A minibinder against an archaeal glycosyltransferase 2-like protein

The surface covered by the binder runs from the target's C-terminal strand and the loop before it, across neighbouring strands, to one face of a helix. The target is a glycosyltransferase 2-like domain-containing protein from Archaea, and the binder has 64 residues. Every structure and every effect on binding described here comes from computation, and none from experiment.

Target sequence: MPIIKHERRQKDGEIFTPTISLIVPLFNKEEEVAGCVEKLFNYASKYGGFVEIFLVDNGSQDQTYEMAYAAIEINKKKFPRLRAKLIRLTERFEISEIIELCSRYALGQKMAIVKCEKKRMKAEVL

Starting binder sequence: HEIELTDEQNDIAESYLDDGLRKILENGPKEVYYEFESDGILFMMYVYPDGYEIEYKIYAKILN

Computed backbone of the complex, before any changes:
């Protein structure tokens, strides 16, 4: 068995499937955003409750917005019920400001930021 | 004290990050733990929330 999962969990009683708003801030991610959208739509399609996605182009100077728009259209064909919004900001805002903006419209009980990154991970050697 | 993951190792770690994100959002644990071995190295990966962000930390132990 190549995978071993160990979890430390708080004991809970019965729980509703929470309603979730995912915020995806984007800045100069024209090469990454299509993959990010595909992964998010796949995740959301398997989620048993309400999920919405806010893609926020935070003042990009490349084709991030256009690529995000195309990715959403492609993935909506596969998952037509998924709720995704693409927001274009004309200048750069702090992450806290993007969170505040989305919170005014968010329908989810939980809100989380999902980063769209093309970054090689590192490990700390023990 | 750090090493970069290879393409193969990075793909595995990214899949665990995606799985950890799902579990944290759905079930609400404070962290999720994964292990995998590659190229004589044991990788130990923790995925956890920090505010609104889902973070991770990876440790590596060189095997004999």
């Amino acid at each position: 068995m190549p995978i071993i999962k160990h979890e430390r969990r708080q004991k809970d009683g019965e729980i509703f499937t929470p309603t979730i708003s995912l915020i995806v801030p984007l800045f100069n991610k024209e090469e990454e955003v299509a993959g990010c959208v595909e992964k998010l739509f796949n995740y959301a399609s398997k989620y048993g409750g309400f999920v919405e996605i806010f893609l926020v182009d935070n003042g990009s100077q490349d084709q991030t917005y256009e690529m995000a728009y195309a990715a959403i259209e492609i993935n909506k064909k596969k998952f037509p019920r998924l709720r995704a919004k693409l927001i274009r900001l004309t200048e750069r805002f702090e992450i806290s400001e993007i969170i505040e903006l989305c919170s005014r419209y968010a329908l989810g009980q939980k809100m989380a930021i999902v980063k769209c990154e093309k970054k090689r991970m590192k490990a700390e050697v023990l | 004290h750090e090493i970069e993951l290879t393409d193969e190792q990075n793909d595995i770690a990214e899949s665990y990050l995606d799985d950890g994100l799902r579990k944290i959002l759905e079930n609400g644990p404070k962290e999720v733990y994964y292990e995998f071995e590659s190229d004589g190295i044991l990788f130990m990966m923790y995925v956890y929330p920090d505010g609104y962000e889902i973070e991770y930390k990876i440790y590596a132990k060189i095997l004999n």

At the outset, the binder's N-terminal segment and fourth strand both form backbone hydrogen bonds with the target between Arg120 and Leu126. The binder's helix reaches target Met121, Lys39, Tyr43, Tyr47 and Ile20. Each mutant is made from the running best, initially the starting design, and compared with it.

The first mutant, p.Glu26Pro with p.Glu53Asp, is predicted to bind far worse than the running best. Glu26 normally rests against target Tyr47, while Glu53 lies on target Ile113 and forms a salt bridge with Lys115. The mutant has no reliable bound model. Proline may disturb the helix and the shorter aspartate may fall short of the lysine, but the two effects cannot be separated.

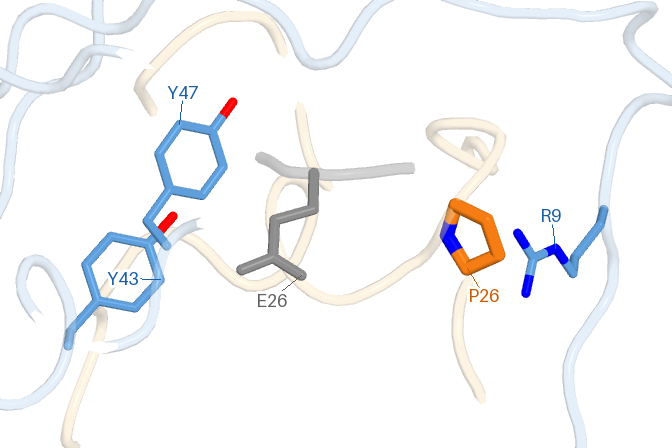
The p.Glu26Pro change overlaid on the earlier pose, with the old side chain gray, the new one orange, and target Arg9, Tyr43 and Tyr47 blue. These views use one predicted model apiece and draw its polar contacts as dashes; the description keeps to bonds found in a majority of the models.

The complex formed with p.Arg22Leu and p.Lys30Asp is likely tighter than that of the running best. Arg22 touches only target Tyr43, whereas leucine reaches Tyr47 too, and binder Asp18 and Asp19 gain contacts with Tyr43. Loop position 30 has no lasting target contact in either form. A nonpolar side chain plausibly suits the aromatic patch, although it is not tested alone. Both changes are carried forward.

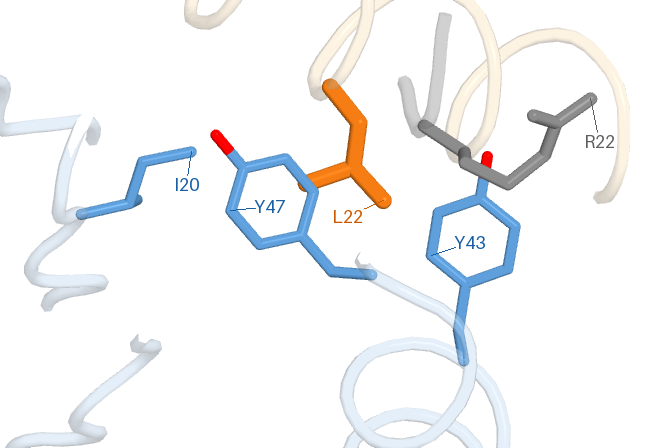
The p.Arg22Leu change beside target Ile20, Tyr43 and Tyr47.

With p.Asp19Glu and p.Leu22Ser, the binder is expected to grip the target less well. Glutamate loses the hydrogen bonds of Asp19 to target Tyr43, and serine only grazes that ring and no longer reaches Tyr47. Binder Leu25 also parts from target Ala112. Serine is probably too small and polar to cover the patch.

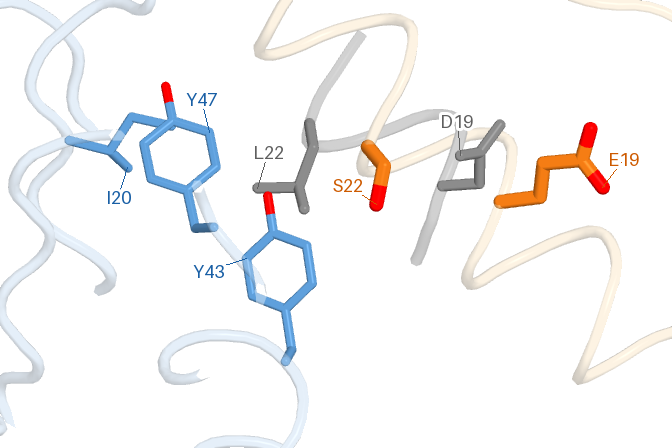
The p.Leu22Ser and p.Asp19Glu changes near target Ile20, Tyr43 and Tyr47.

Judged against the running best, p.Leu5Arg with p.Ala13Val greatly diminishes predicted binding. Leu5 lies along target Met121, Lys122 and Ala123 and hydrogen-bonds through its backbone, while Ala13 just brushes Met121. No dependable pose emerges. Arginine may be unwelcome in a nonpolar contact flanked by basic residues, and valine is also less favorable than alanine in a helix.

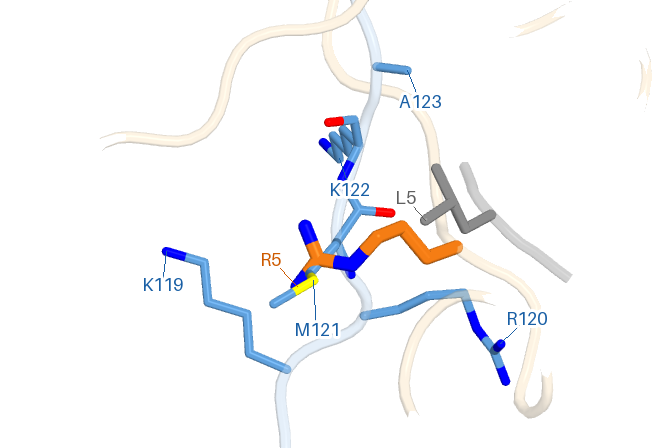
The p.Leu5Arg change overlaid on the earlier pose, beside target Lys119 to Ala123.

Carrying p.Glu14Lys and p.Glu53Arg, the binder is predicted to bind much less readily. The original glutamates form salt bridges with target Lys39 and Lys115, respectively. Both changes put positive charge opposite a lysine, so repulsion is a reasonable inference, though the mutant cannot be placed with confidence.

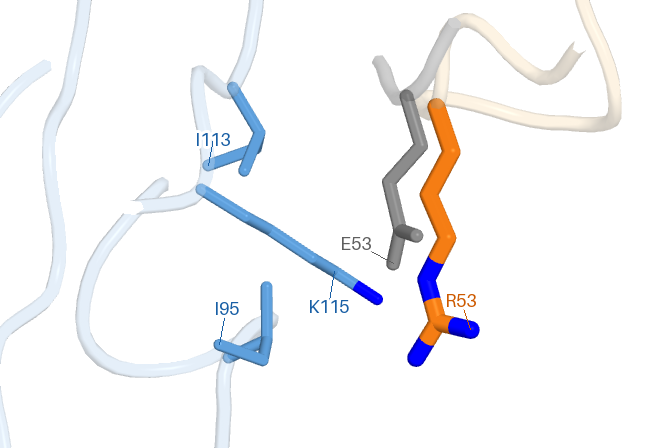
The p.Glu53Arg change overlaid on the earlier pose, near target Ile95, Ile113 and Lys115.

The combination of p.Glu2Lys and p.Glu14Val is computed to be roughly equivalent to the running best, which is retained. Position 2 shifts from target Lys122 and Ala123 to Ala123 and Glu124. Val14 keeps the contact with target Met121 but cannot form the bridge to Lys39. Binder Asp19 also loses a hydrogen bond to Tyr43, and binder Lys57 its bridge to Glu124. The Lys39 bridge thus appears dispensable, at least in this pairing.

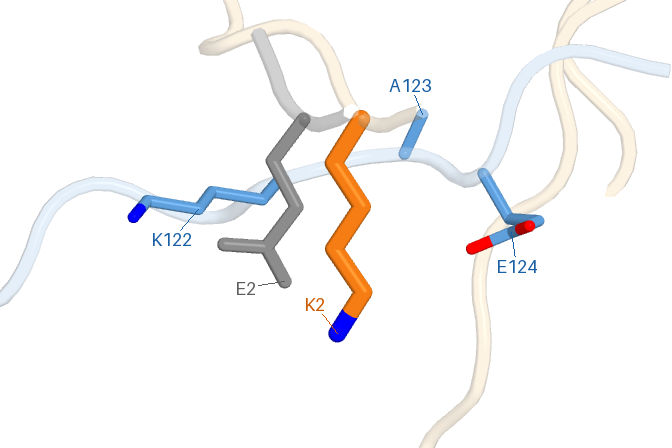
The p.Glu2Lys change beside target Lys122, Ala123 and Glu124.

The complex bearing p.His1Phe and p.Leu22Trp is likely far looser, and its geometry is uncertain. His1 normally bonds to target Val125 through the backbone, which phenylalanine could also do. Tryptophan may be too bulky for the place that Leu22 occupies against target Tyr43 and Tyr47, but neither change is isolated.

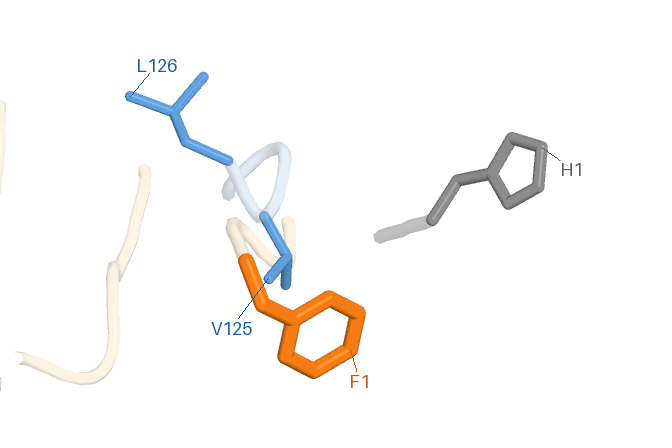
The p.His1Phe change overlaid on the earlier pose, near target Val125 and Leu126.

With p.Leu22Lys and p.Leu25Glu, the modelled grip is much weaker. The two leucines cover target Tyr43 and Tyr47, and Ile20 and Ala112, respectively. No trustworthy arrangement is found once both are charged, perhaps because burying charges on this largely nonpolar surface costs them their hydration.

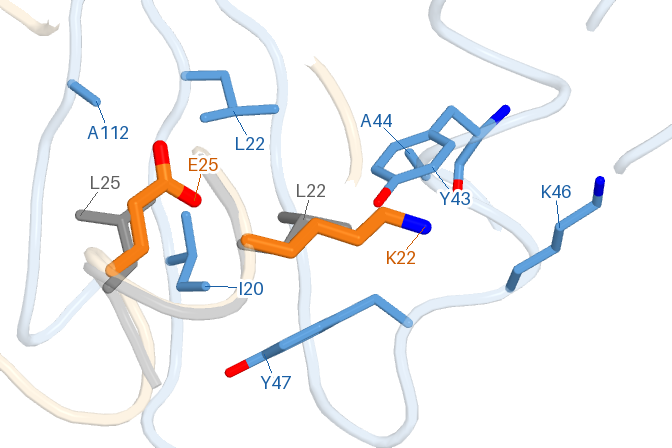
The p.Leu25Glu and p.Leu22Lys changes overlaid on the earlier pose, among target Ile20, Leu22, Tyr43, Tyr47 and Ala112.

Relative to the running best, p.Leu22Met with p.Glu26Tyr sharply reduces predicted binding and leaves the pose unresolved. Both original residues touch target Tyr47. Methionine is a mild substitute for leucine, and a tyrosine might crowd the target's ring, but the known contacts do not settle the cause.

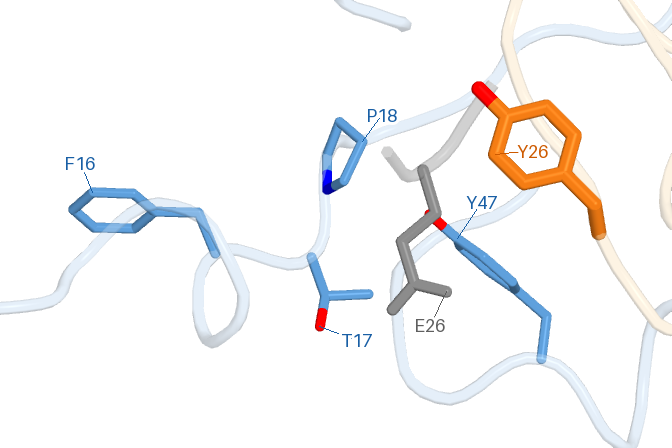
The p.Glu26Tyr change overlaid on the earlier pose, near target Phe16, Thr17, Pro18 and Tyr47.

Given p.Leu25Lys and p.Ile58Val, the binder is expected to associate far less readily, with no convincing bound structure. Leu25 is again replaced by a charged residue where it meets target Ile20 and Ala112. Ile58 lies on target Met121 and Ala123, and valine offers them less surface. Either loss of nonpolar contact could contribute.

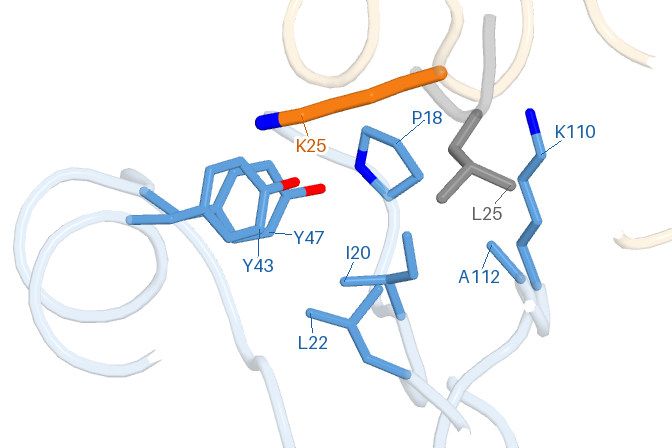
The p.Leu25Lys change near target Ile20, Leu22, Lys110 and Ala112.

For p.Leu25Gln with p.Ala60Phe, the prediction is far worse than for the running best. Ala60 normally pairs its backbone with target Glu124 and Leu126 and touches Val125, but the mutant's placement is unreliable. Glutamine is neutral, so polarity at position 25 may be harmful even without charge, although the added ring at position 60 confounds this reading.

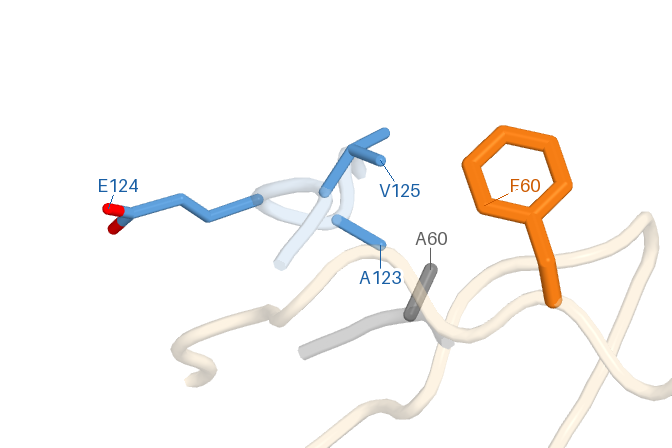
The p.Ala60Phe change overlaid on the earlier pose, beside target Ala123, Glu124 and Val125.

The complex containing p.Leu21Met and p.Ala60Lys is likely looser. Met21 settles on target Leu22, Tyr43 and Val114, where leucine makes only glancing contact, and Lys60 preserves the interactions of alanine. Elsewhere, binder Ala13 gains contact with Met121, but binder Leu5 leaves Lys122 and Ala123, and Asp19 loses a hydrogen bond to Tyr43. These losses may outweigh the local gains.

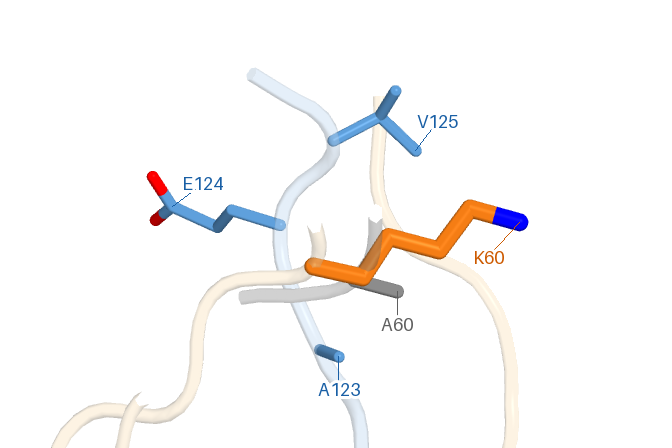
The p.Ala60Lys change beside target Ala123, Glu124 and Val125.

With p.His1Asn and p.Ala60Thr, the binder is predicted to hold the target far more weakly, and no pose is well supported. Both positions normally hydrogen-bond to the target's C-terminal strand through backbone atoms that the new residues retain. The contacts therefore leave this result unexplained.

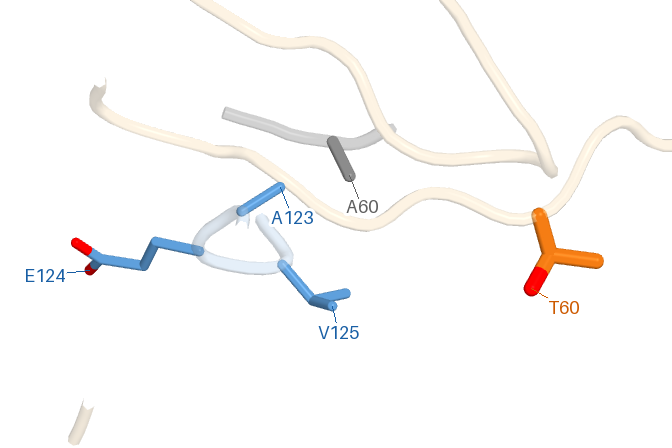
The p.Ala60Thr change overlaid on the earlier pose, near target Ala123, Glu124 and Val125.

Against the running best, p.Leu22Lys with p.Ala60Leu confers much poorer computed binding. Lysine again replaces the leucine on target Tyr43 and Tyr47, and a larger residue adjoins target Val125. No credible complex results. The lysine is a suspect, but charge alone is an incomplete explanation, since the starting design binds in the model with arginine there.

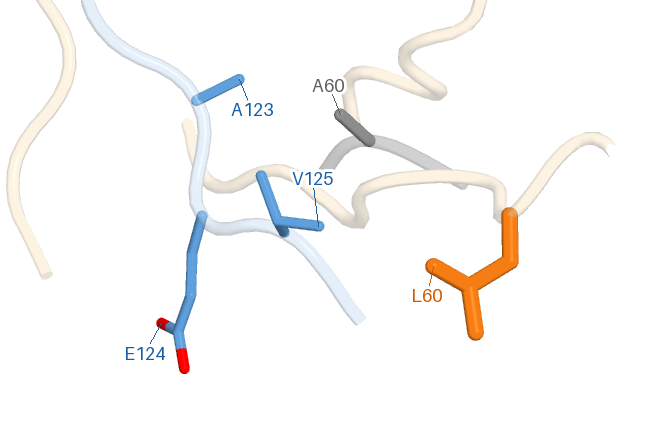
The p.Ala60Leu change overlaid on the earlier pose, next to target Ala123, Glu124 and Val125.

Bearing p.Asp19Glu and p.Ala60Val, the binder is predicted to bind about as before, and the running best stands. Val60 keeps the backbone pairing and the contact with target Val125. Glu19 again disengages from target Tyr43, and binder Ile3, Asn10 and Lys57 lose interactions with Val125, Arg120 and Glu124, respectively. Because p.Asp19Glu is tolerated here, serine at position 22 is the likelier cause of the third mutant's decline.

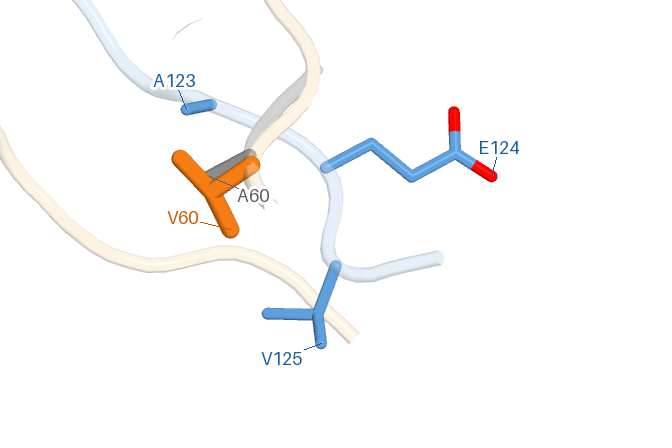
The p.Ala60Val change alongside target Ala123, Glu124 and Val125.

The pair p.Asp18Glu and p.Tyr48Trp gives better predicted binding than the running best. Glu18 stays on target Tyr43 but lacks the backbone hydrogen bond of Asp18 to that residue and its bridge to Lys39. Asp19 also loses its hydrogen bonds, while binder Leu21 gains contact with Tyr43. Position 48 has no persistent target contact in either form. The contacts do not readily explain the gain, though glutamate's greater helix propensity might help. Both changes are kept.

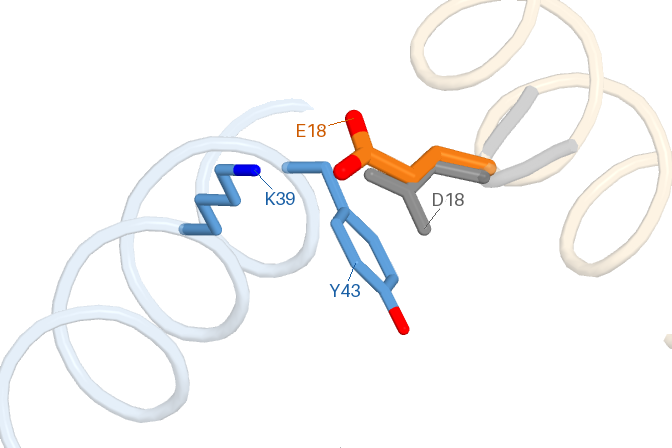
The p.Asp18Glu change near target Lys39 and Tyr43.

The complex formed with p.Glu4Tyr and p.Leu22Phe is likely tighter still. Phe22 keeps target Tyr43 and Tyr47 and extends to target Ile20, Leu22 and Ala44, apparently filling a hydrophobic recess that leucine only partly occupies. Tyr4, like glutamate, lies on target Arg120 and Lys122, and binder Glu2 gains a salt bridge with Lys122. Binder Thr6 and Asn10 lose contact with Arg120, and Leu17 with Met121. The broader packing of Phe22 is a plausible explanation, but the credit belongs to the pair, which enters the running best.

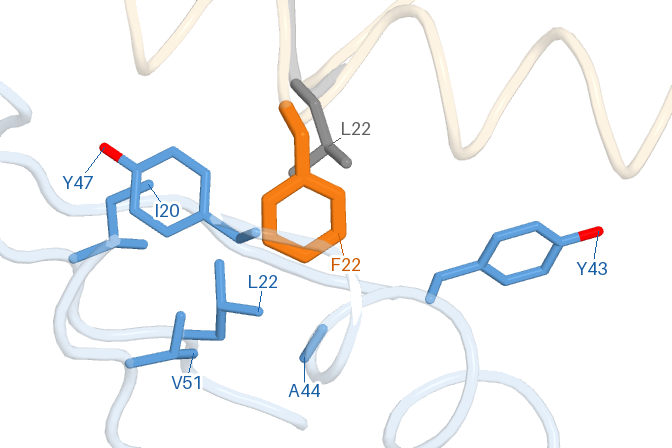
The p.Leu22Phe change among target Ile20, Leu22, Tyr43, Ala44, Tyr47 and Val51.

With p.His1Met and p.Asn10Trp, the expected grip is far poorer, and the binder's position becomes uncertain. His1 adjoins target Val125, and Asn10 both touches target Met121 and hydrogen-bonds to its backbone. Tryptophan probably cannot reproduce that bond in the same space, although the methionine may also contribute.

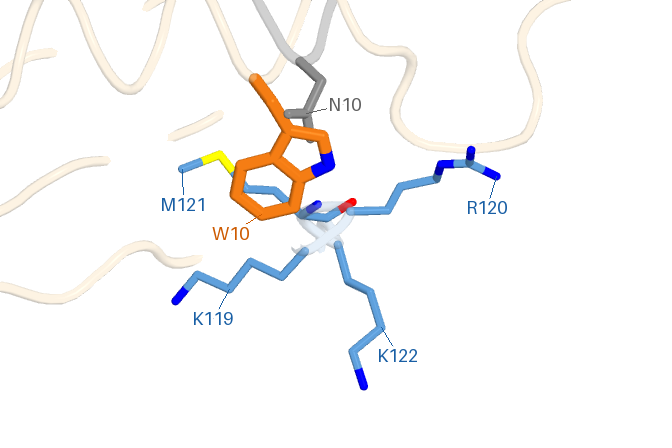
The p.Asn10Trp change overlaid on the earlier pose, near target Lys119, Arg120, Met121 and Lys122.

The best design overall is the seventeenth mutant, which differs from the start by p.Glu4Tyr, p.Asp18Glu, p.Arg22Phe, p.Lys30Asp and p.Tyr48Trp. It is predicted to bind far better than the starting design, with a confidently modelled interface.

Final binder sequence: HEIYLTDEQNDIAESYLEDGLFKILENGPDEVYYEFESDGILFMMYVWPDGYEIEYKIYAKILN

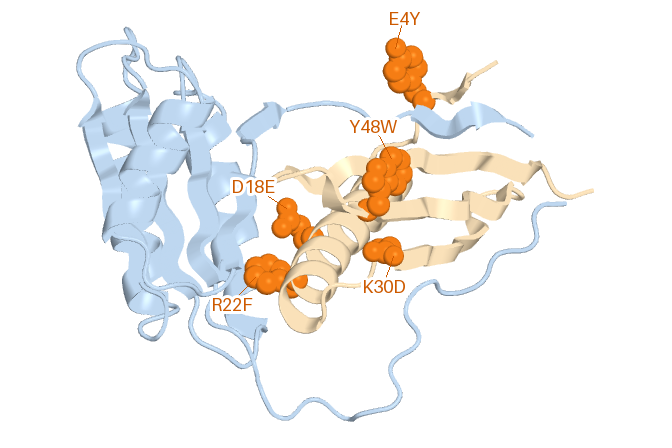
The final complex, with the target pale blue, the binder pale orange, and side chains that differ from the start shown as orange spheres.

The predictions favor a binder that pairs its backbone with the target's C-terminal strand, here through positions 1, 3, 5, 58 and 60, and with target Ile113 through Tyr52. Nonpolar Leu5 and Ile58 cover target Met121 and Ala123, and the compact, polar Asn10 bonds to the backbone of Met121. On the helix, the favored arrangement has phenylalanine at position 22, in the recess beside target Tyr43 and Tyr47, and leucine at position 25, on target Ile20 and Ala112. Acidic residues at binder positions 2, 7, 14 and 53 meet target Lys122, Arg120, Lys39 and Lys115, though those at 2 and 14 seem replaceable.

Since the changes are all paired, what to avoid is less certain. The predictions disfavor mutants with polar or charged residues at position 25, arginine at 5, tryptophan at 10, positive charge at both 14 and 53, or replacements of His1, Glu26 or Glu53. Alanine and valine are both accepted at position 60. At position 22, serine, lysine, methionine and tryptophan all occur in mutants predicted to be weaker, which suggests that the site selects for shape as well as hydrophobicity.